The target is an archaeal protein of the GIY-YIG nuclease family. Its binding site consists mostly of loops, running from the N-terminus to V21 and from D29 to G32, beside a strand carrying F74, W77 and I79. All structures and binding outcomes here are computed, not measured.

Target sequence: MPKLHESDITGKITCHNVPEVSGVYLITDLNGEVLYVGHSDCLRRRIAYLESGTELHTASRLLINYQSKSEKAFAHWIICENYKARERQLKQKYNPPWNKK

The binder is an antibody Fv, numbered sequentially along each chain. Its residues are marked VH or VL, and unmarked residues are the target's.

Starting template: VH: DVQLQESGPSLVKPSQTLSLTCSVTGDSISNDIWSWIRKFPGNRLEYMGYVFPGGTAIYNPSLKSRISITRDTSKNQYYLDLNSVTTEDTATYYCANVNLDYWGQGTLVTVSA VL: DIVLTQSPATLSVTPGNSVSLSCRASQSISGSLHWYQQKSHESPRLLIKYATTLESGIPSRFSGSGSGTDFTLSINSVETEDFGMYFCQQSVYQPWTFGGGTKLEIK

The two are predicted to dock like this:
Amino acid sequence: MPKLHESDITGKITCHNVPEVSGVYLITDLNGEVLYVGHSDCLRRRIAYLESGTELHTASRLLINYQSKSEKAFAHWIICENYKARERQLKQKYNPPWNKK
Amino acid sequence: DVQLQESGPSLVKPSQTLSLTCSVTGDSISNDIWSWIRKFPGNRLEYMGYVFPGGTAIYNPSLKSRISITRDTSKNQYYLDLNSVTTEDTATYYCANVNLDYWGQGTLVTVSA
Amino acid sequence: DIVLTQSPATLSVTPGNSVSLSCRASQSISGSLHWYQQKSHESPRLLIKYATTLESGIPSRFSGSGSGTDFTLSINSVETEDFGMYFCQQSVYQPWTFGGGTKLEIK
């Protein structure tokens, strides 16, 4: 039952607190269990897609379904330039259910 | 407008447990992650830890054996318990959300015999 | 733990002059550095998040710069309400840590 250990910052899923930089993001449930790990060359833009639900991104669809059941989710991000390698490490560490389809 | 207010004793004896309450108004505590910060005499700040609305907490390792952060969503409150205090735990204690956008006014707790 | 070293410890300035406050990290924290102001008898107030992003409601005379290990908070034309303590804080590695502070005082 892996819980979030490495987080740059945690909070609500909202874009106004997210920097316009590259990195890795994680989606957790209300207990800090990691549901999804992704990467982006612009974290603010990626989190905005998740918040709005208007993009056909896989994580957005899974989040919409999750929230339609009144479940709460939280976004977390790690600023880094080597975000693809970091994403792979975090996927291996947390084995997130949403990344398995 | 989210507002946070600390409450609890201002004086605690050494070896006792320091217990504080943070009352949150203006939003449900289930919508954020909540933290405790303290400021020692001499202006040193320490991030003590935070708690998810589901109850999972993450603590500063320097406090891990002594600290507990819990919440009660029905009262819209969350709590700090710090065990086995010494005079070195004398500080102003603040509640805040995890990203430190919202802060309580702070409460001074003195640990003294 | 990441050590944040703020300098100078005390900065005396005449209102109307500009100042810069330094925060140096013991290792790279990329851009995850935040600045807080704390006036006497008040709680801290977030000024700058992620090194450069001004928090809503903060006067434009405040600005932040830097990345990696070296960060600066700048205040153009200091006003009397700006006197107090300034802290930097990193949010990359647990435990999250604060700098030791810079006291901004009237000259």

In round 1, when VH N99R is modeled in CDR-H3, the complex is strongly destabilized. VH N99 hydrogen-bonds to the T10 backbone, whereas the arginine variant has no reliable docked structure. The longer, charged side chain may not fit these surroundings.

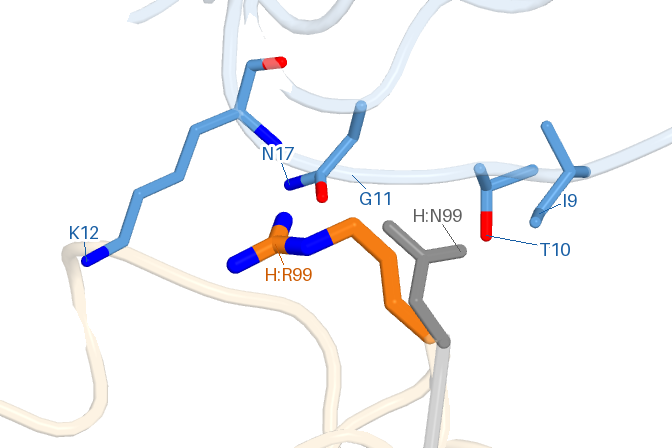
VH N99R overlaid on the template pose near I9, T10 and N17, with the old side chain gray, the new one orange and target residues blue. Each close-up shows one of several predicted models, with close polar atoms joined by dashes; only those that persist from model to model count as bonds in the text.

Round 2 combines VH N99R with framework VL K49T and CDR-L3 VL W96S, and shows better predicted binding. VH R99 packs against I9 and T10 and hydrogen-bonds to the H16 backbone, previously a partner of VL K49. VL T49 only packs against N17, and VL S96 gives up the tryptophan's contact with I9. Since arginine fares poorly alone, the VL mutations plausibly make room for it or remove a competing positive charge. All three enter the template.

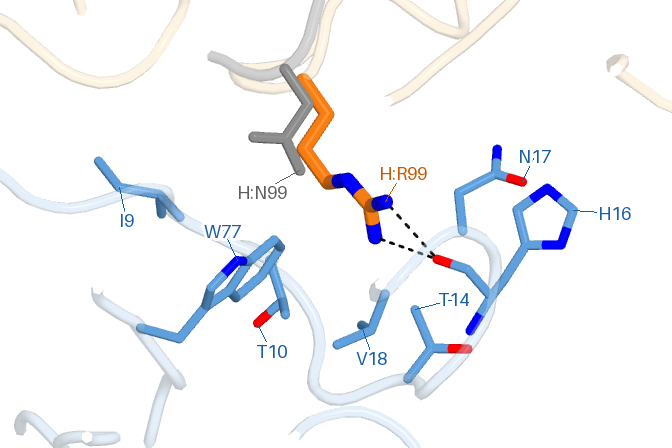
VH N99R among I9, T10, H16 and W77.

For VH D32P, VH D101S and VL Y50G in round 3, the model expects binding to fall sharply, with no dependable pose. VH D32 had hydrogen-bonded to the K12 backbone, while VH D101 only grazed H16. In CDR-L2, VL Y50 had hydrogen-bonded to D8 and packed against D8, P19, W77 and I79. Losing that ring is a likely cost, though it is not isolated.

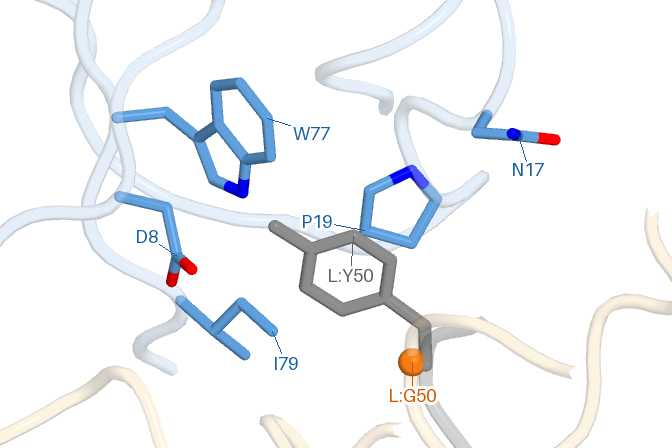
VL Y50G overlaid on the template pose near D8, P19, W77 and I79.

Round 4 tests VH I33W, VL S30W and VL Y93H, and the predicted verdict is a large loss. The original residues pack against G11 and F74, I79, and E6, respectively. The variant does not dock convincingly, perhaps because two tryptophans crowd positions that held smaller side chains.

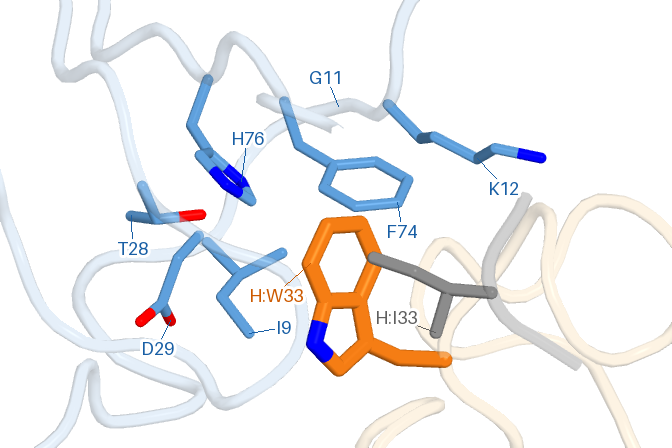
VH I33W near G11, K12 and F74.

When VH F52S is modeled in round 5, the complex is greatly destabilized and its arrangement becomes uncertain. This CDR-H2 phenylalanine lies against L30, N31, G32 and F74, a surface that a small, polar serine probably cannot cover.

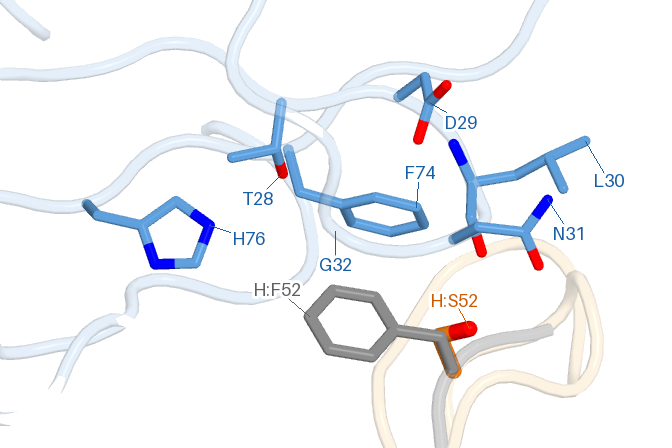
VH F52S overlaid on the template pose near L30, N31, G32 and F74.

The round 6 variant, VL Y50M with VL E55L, shows much poorer predicted binding and no trustworthy pose. Methionine is hydrophobic but lacks the tyrosine's flat ring and its hydroxyl for D8. Leucine cannot reproduce the hydrogen bond from VL E55 to N17. Either loss could be responsible.

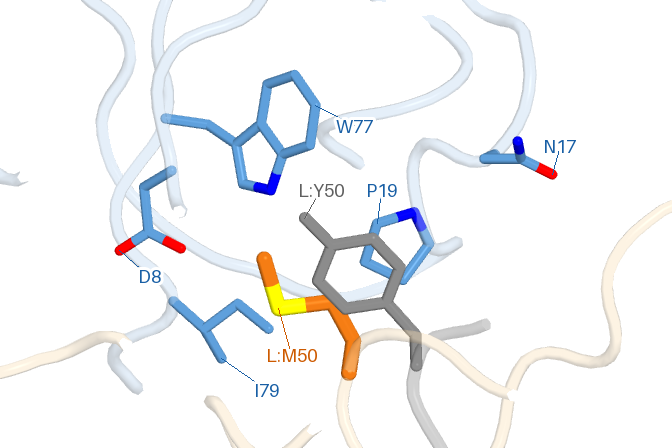
VL Y50M near D8, P19, W77 and I79.

For VH P53A in round 7, the model expects binding to fall steeply and finds no reliable complex. The proline packs against F74. Alanine offers less surface and may also loosen the CDR-H2 turn that positions VH F52.

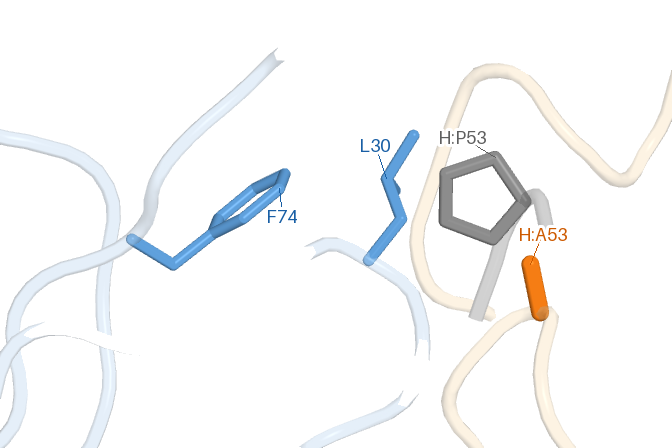
VH P53A beside L30 and F74.

Round 8 brings together VH F52E, VL S30T and VL Y50P, for a large predicted loss with no credible docking. Threonine is a modest change beside I79, but the other mutations remove the rings covering the L30 to G32 loop and the P19/W77 patch. Those removals are the likelier causes.

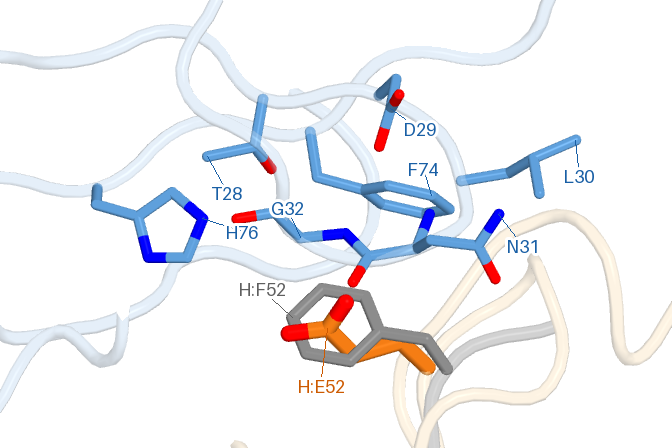
VH F52E overlaid on the template pose near L30, N31, G32 and F74.

When VL T49S and VL Y50D are modeled in round 9, the complex is severely destabilized and no pose is well supported. Serine trims the side chain touching N17. Aspartate replaces the aromatic packing with a negative charge near D8, which plausibly repels it.

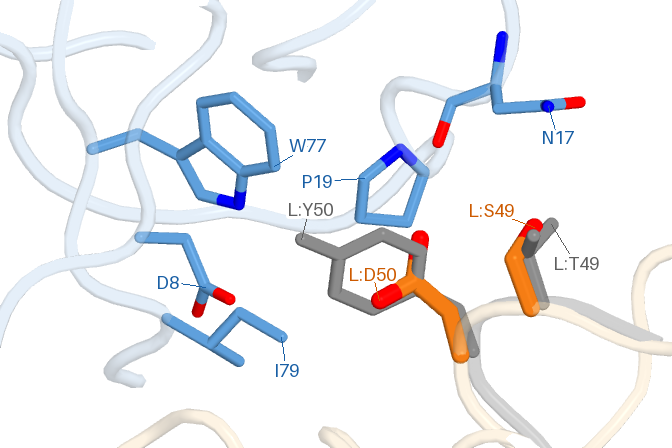
VL Y50D and VL T49S overlaid on the template pose near D8, N17, P19 and W77.

The VL G31L variant of round 10 shows better predicted binding and becomes the template. The CDR-L1 glycine only brushes I79, and leucine lightly touches both V21 and I79. Elsewhere, VH T56 loses a hydrogen bond to N31, and VL Y50 stops packing against I79. Extra hydrophobic cover may help, but such light contacts do not fully explain the gain.

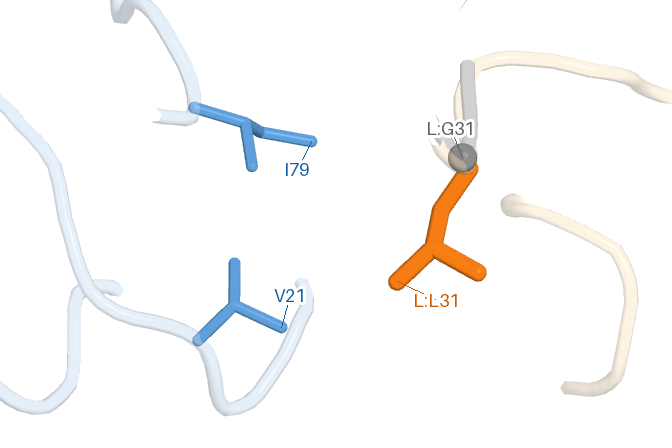
VL G31L beside V21 and I79.

For VH R99E in round 11, the model expects binding to drop sharply, and the pose is left unresolved. In the current template, the arginine packs against T10 and hydrogen-bonds to its backbone. Glutamate is shorter, reverses the charge and cannot donate a hydrogen bond to a backbone carbonyl, any of which could matter.

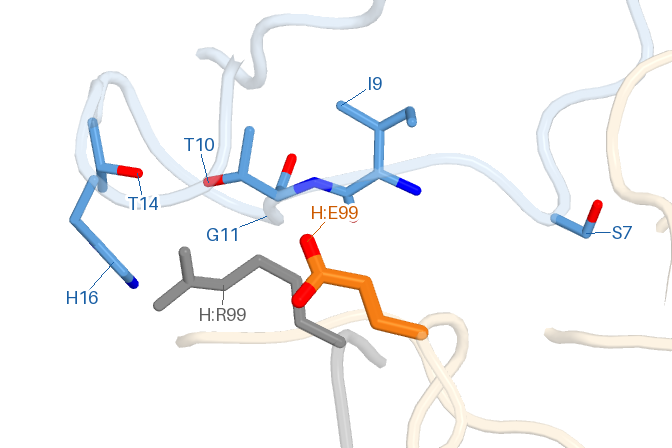
VH R99E near I9, T10 and H16.

Round 12 tests VH D27Y, VH G54V and VL S91I, and the computed result is a large loss without a reliable structure. The template has a salt bridge from VH D27 to K12, a backbone hydrogen bond from VH G54 to L30, and a hydrogen bond from VL S91 to D8. Tyrosine removes the charge, valine may strain the turn, and isoleucine removes the hydroxyl. Their effects cannot be separated.

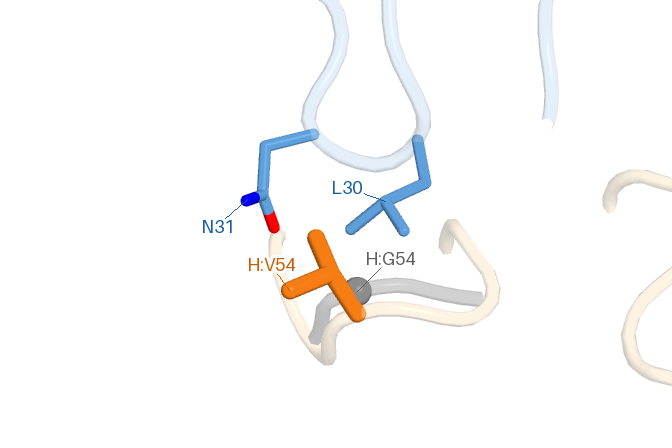
VH G54V overlaid on the template pose beside L30 and N31.

When VL S30I and VL V92A are modeled in round 13, the complex is about as stable as before. VL I30 packs against I79, which serine only skimmed, and VL Y50 gains I79 packing and a hydrogen bond to W77. In CDR-L3, however, VL A92 loses the valine's packing against E6 and S7 and its backbone hydrogen bond to S7. The changes may offset each other, and neither mutation is kept.

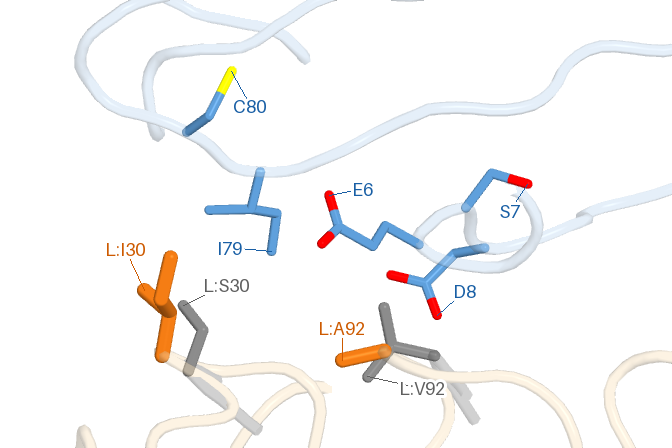
VL V92A and VL S30I near E6, S7, D8 and I79.

The round 14 variant, VH D101L with VL V92A, shows better predicted binding, and both mutations join the template. Here VL A92 retains the backbone hydrogen bond to S7, despite losing the valine's packing. VL Y50 regains I79, while VH R99 loses its hydrogen bond to T10. Neither aspartate nor leucine at VH 101 makes lasting contact with the target, so the contacts leave the gain largely unexplained.

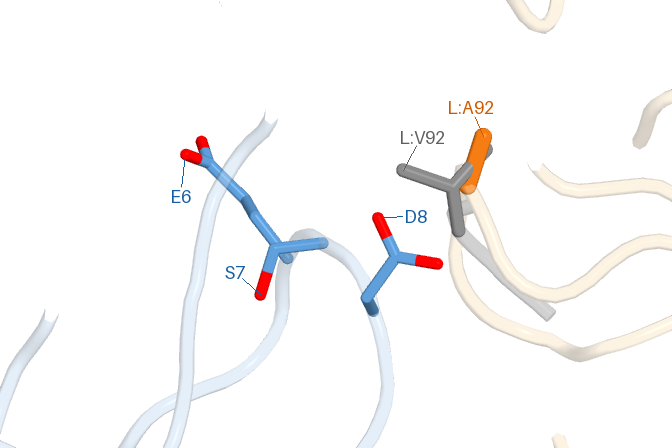
VL V92A beside E6, S7 and D8.

For VH F52H in round 15, the model expects binding to fall, and the template stands. Histidine still packs against N31 and G32 but loses L30. Together with the serine variant, this suggests that a ring helps hold the pose and that a hydrophobic one suits L30 better.

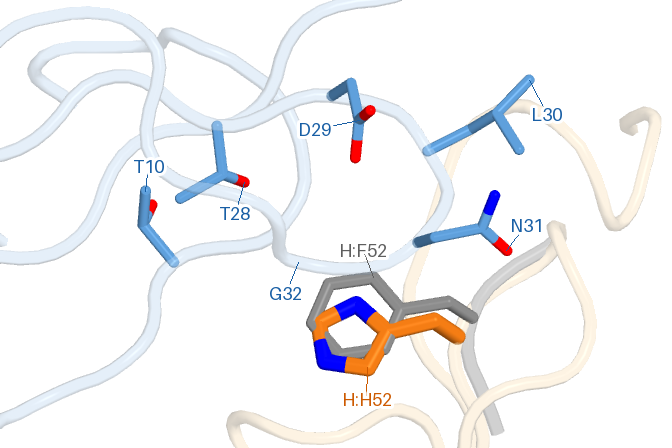
VH F52H near L30, N31 and G32.

The best design is that of round 14, carrying VH N99R and D101L with VL G31L, K49T, V92A and W96S. Its interface is modeled with confidence, and its predicted binding is far better than at the start.

Final design: VH: DVQLQESGPSLVKPSQTLSLTCSVTGDSISNDIWSWIRKFPGNRLEYMGYVFPGGTAIYNPSLKSRISITRDTSKNQYYLDLNSVTTEDTATYYCANVRLLYWGQGTLVTVSA VL: DIVLTQSPATLSVTPGNSVSLSCRASQSISLSLHWYQQKSHESPRLLITYATTLESGIPSRFSGSGSGTDFTLSINSVETEDFGMYFCQQSAYQPSTFGGGTKLEIK

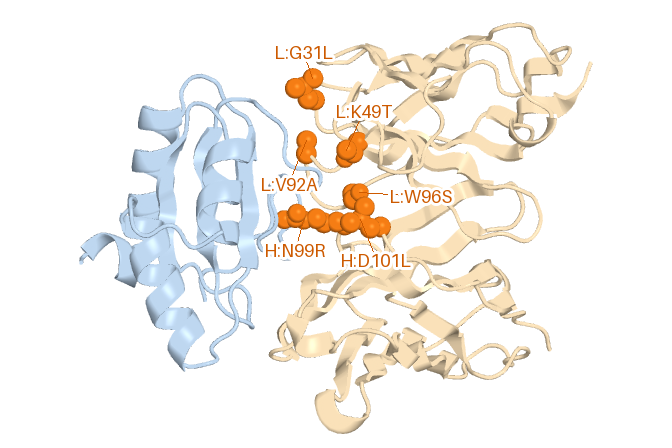
The final complex, with the target pale blue, the binder pale orange and side chains that differ from the start as orange spheres.

Against this target, the predictions favor a hydrophobic aromatic ring at VH 52 over L30 to G32, and proline at VH 53 against F74. They also favor tyrosine at VL 50, which packs against P19, W77 and I79 and hydrogen-bonds to D8, although it is only ever replaced alongside other mutations. Arginine at VH 99, which ends up against W77, is favored in the company of VL T49 and VL S96, and leucine suits VL 31 at the hydrophobic edge.

With less direct evidence, the predictions support keeping the acidic VH D27 opposite K12, the hydroxyls of VL S32 and VL S91 at D8, and the backbone hydrogen bonds of VH G54 to L30 and VL A92 to S7. They disfavor small or polar replacements for VH F52, alanine at VH 53, glutamate at VH 99, and arginine there while VL K49 and VL W96 both remain.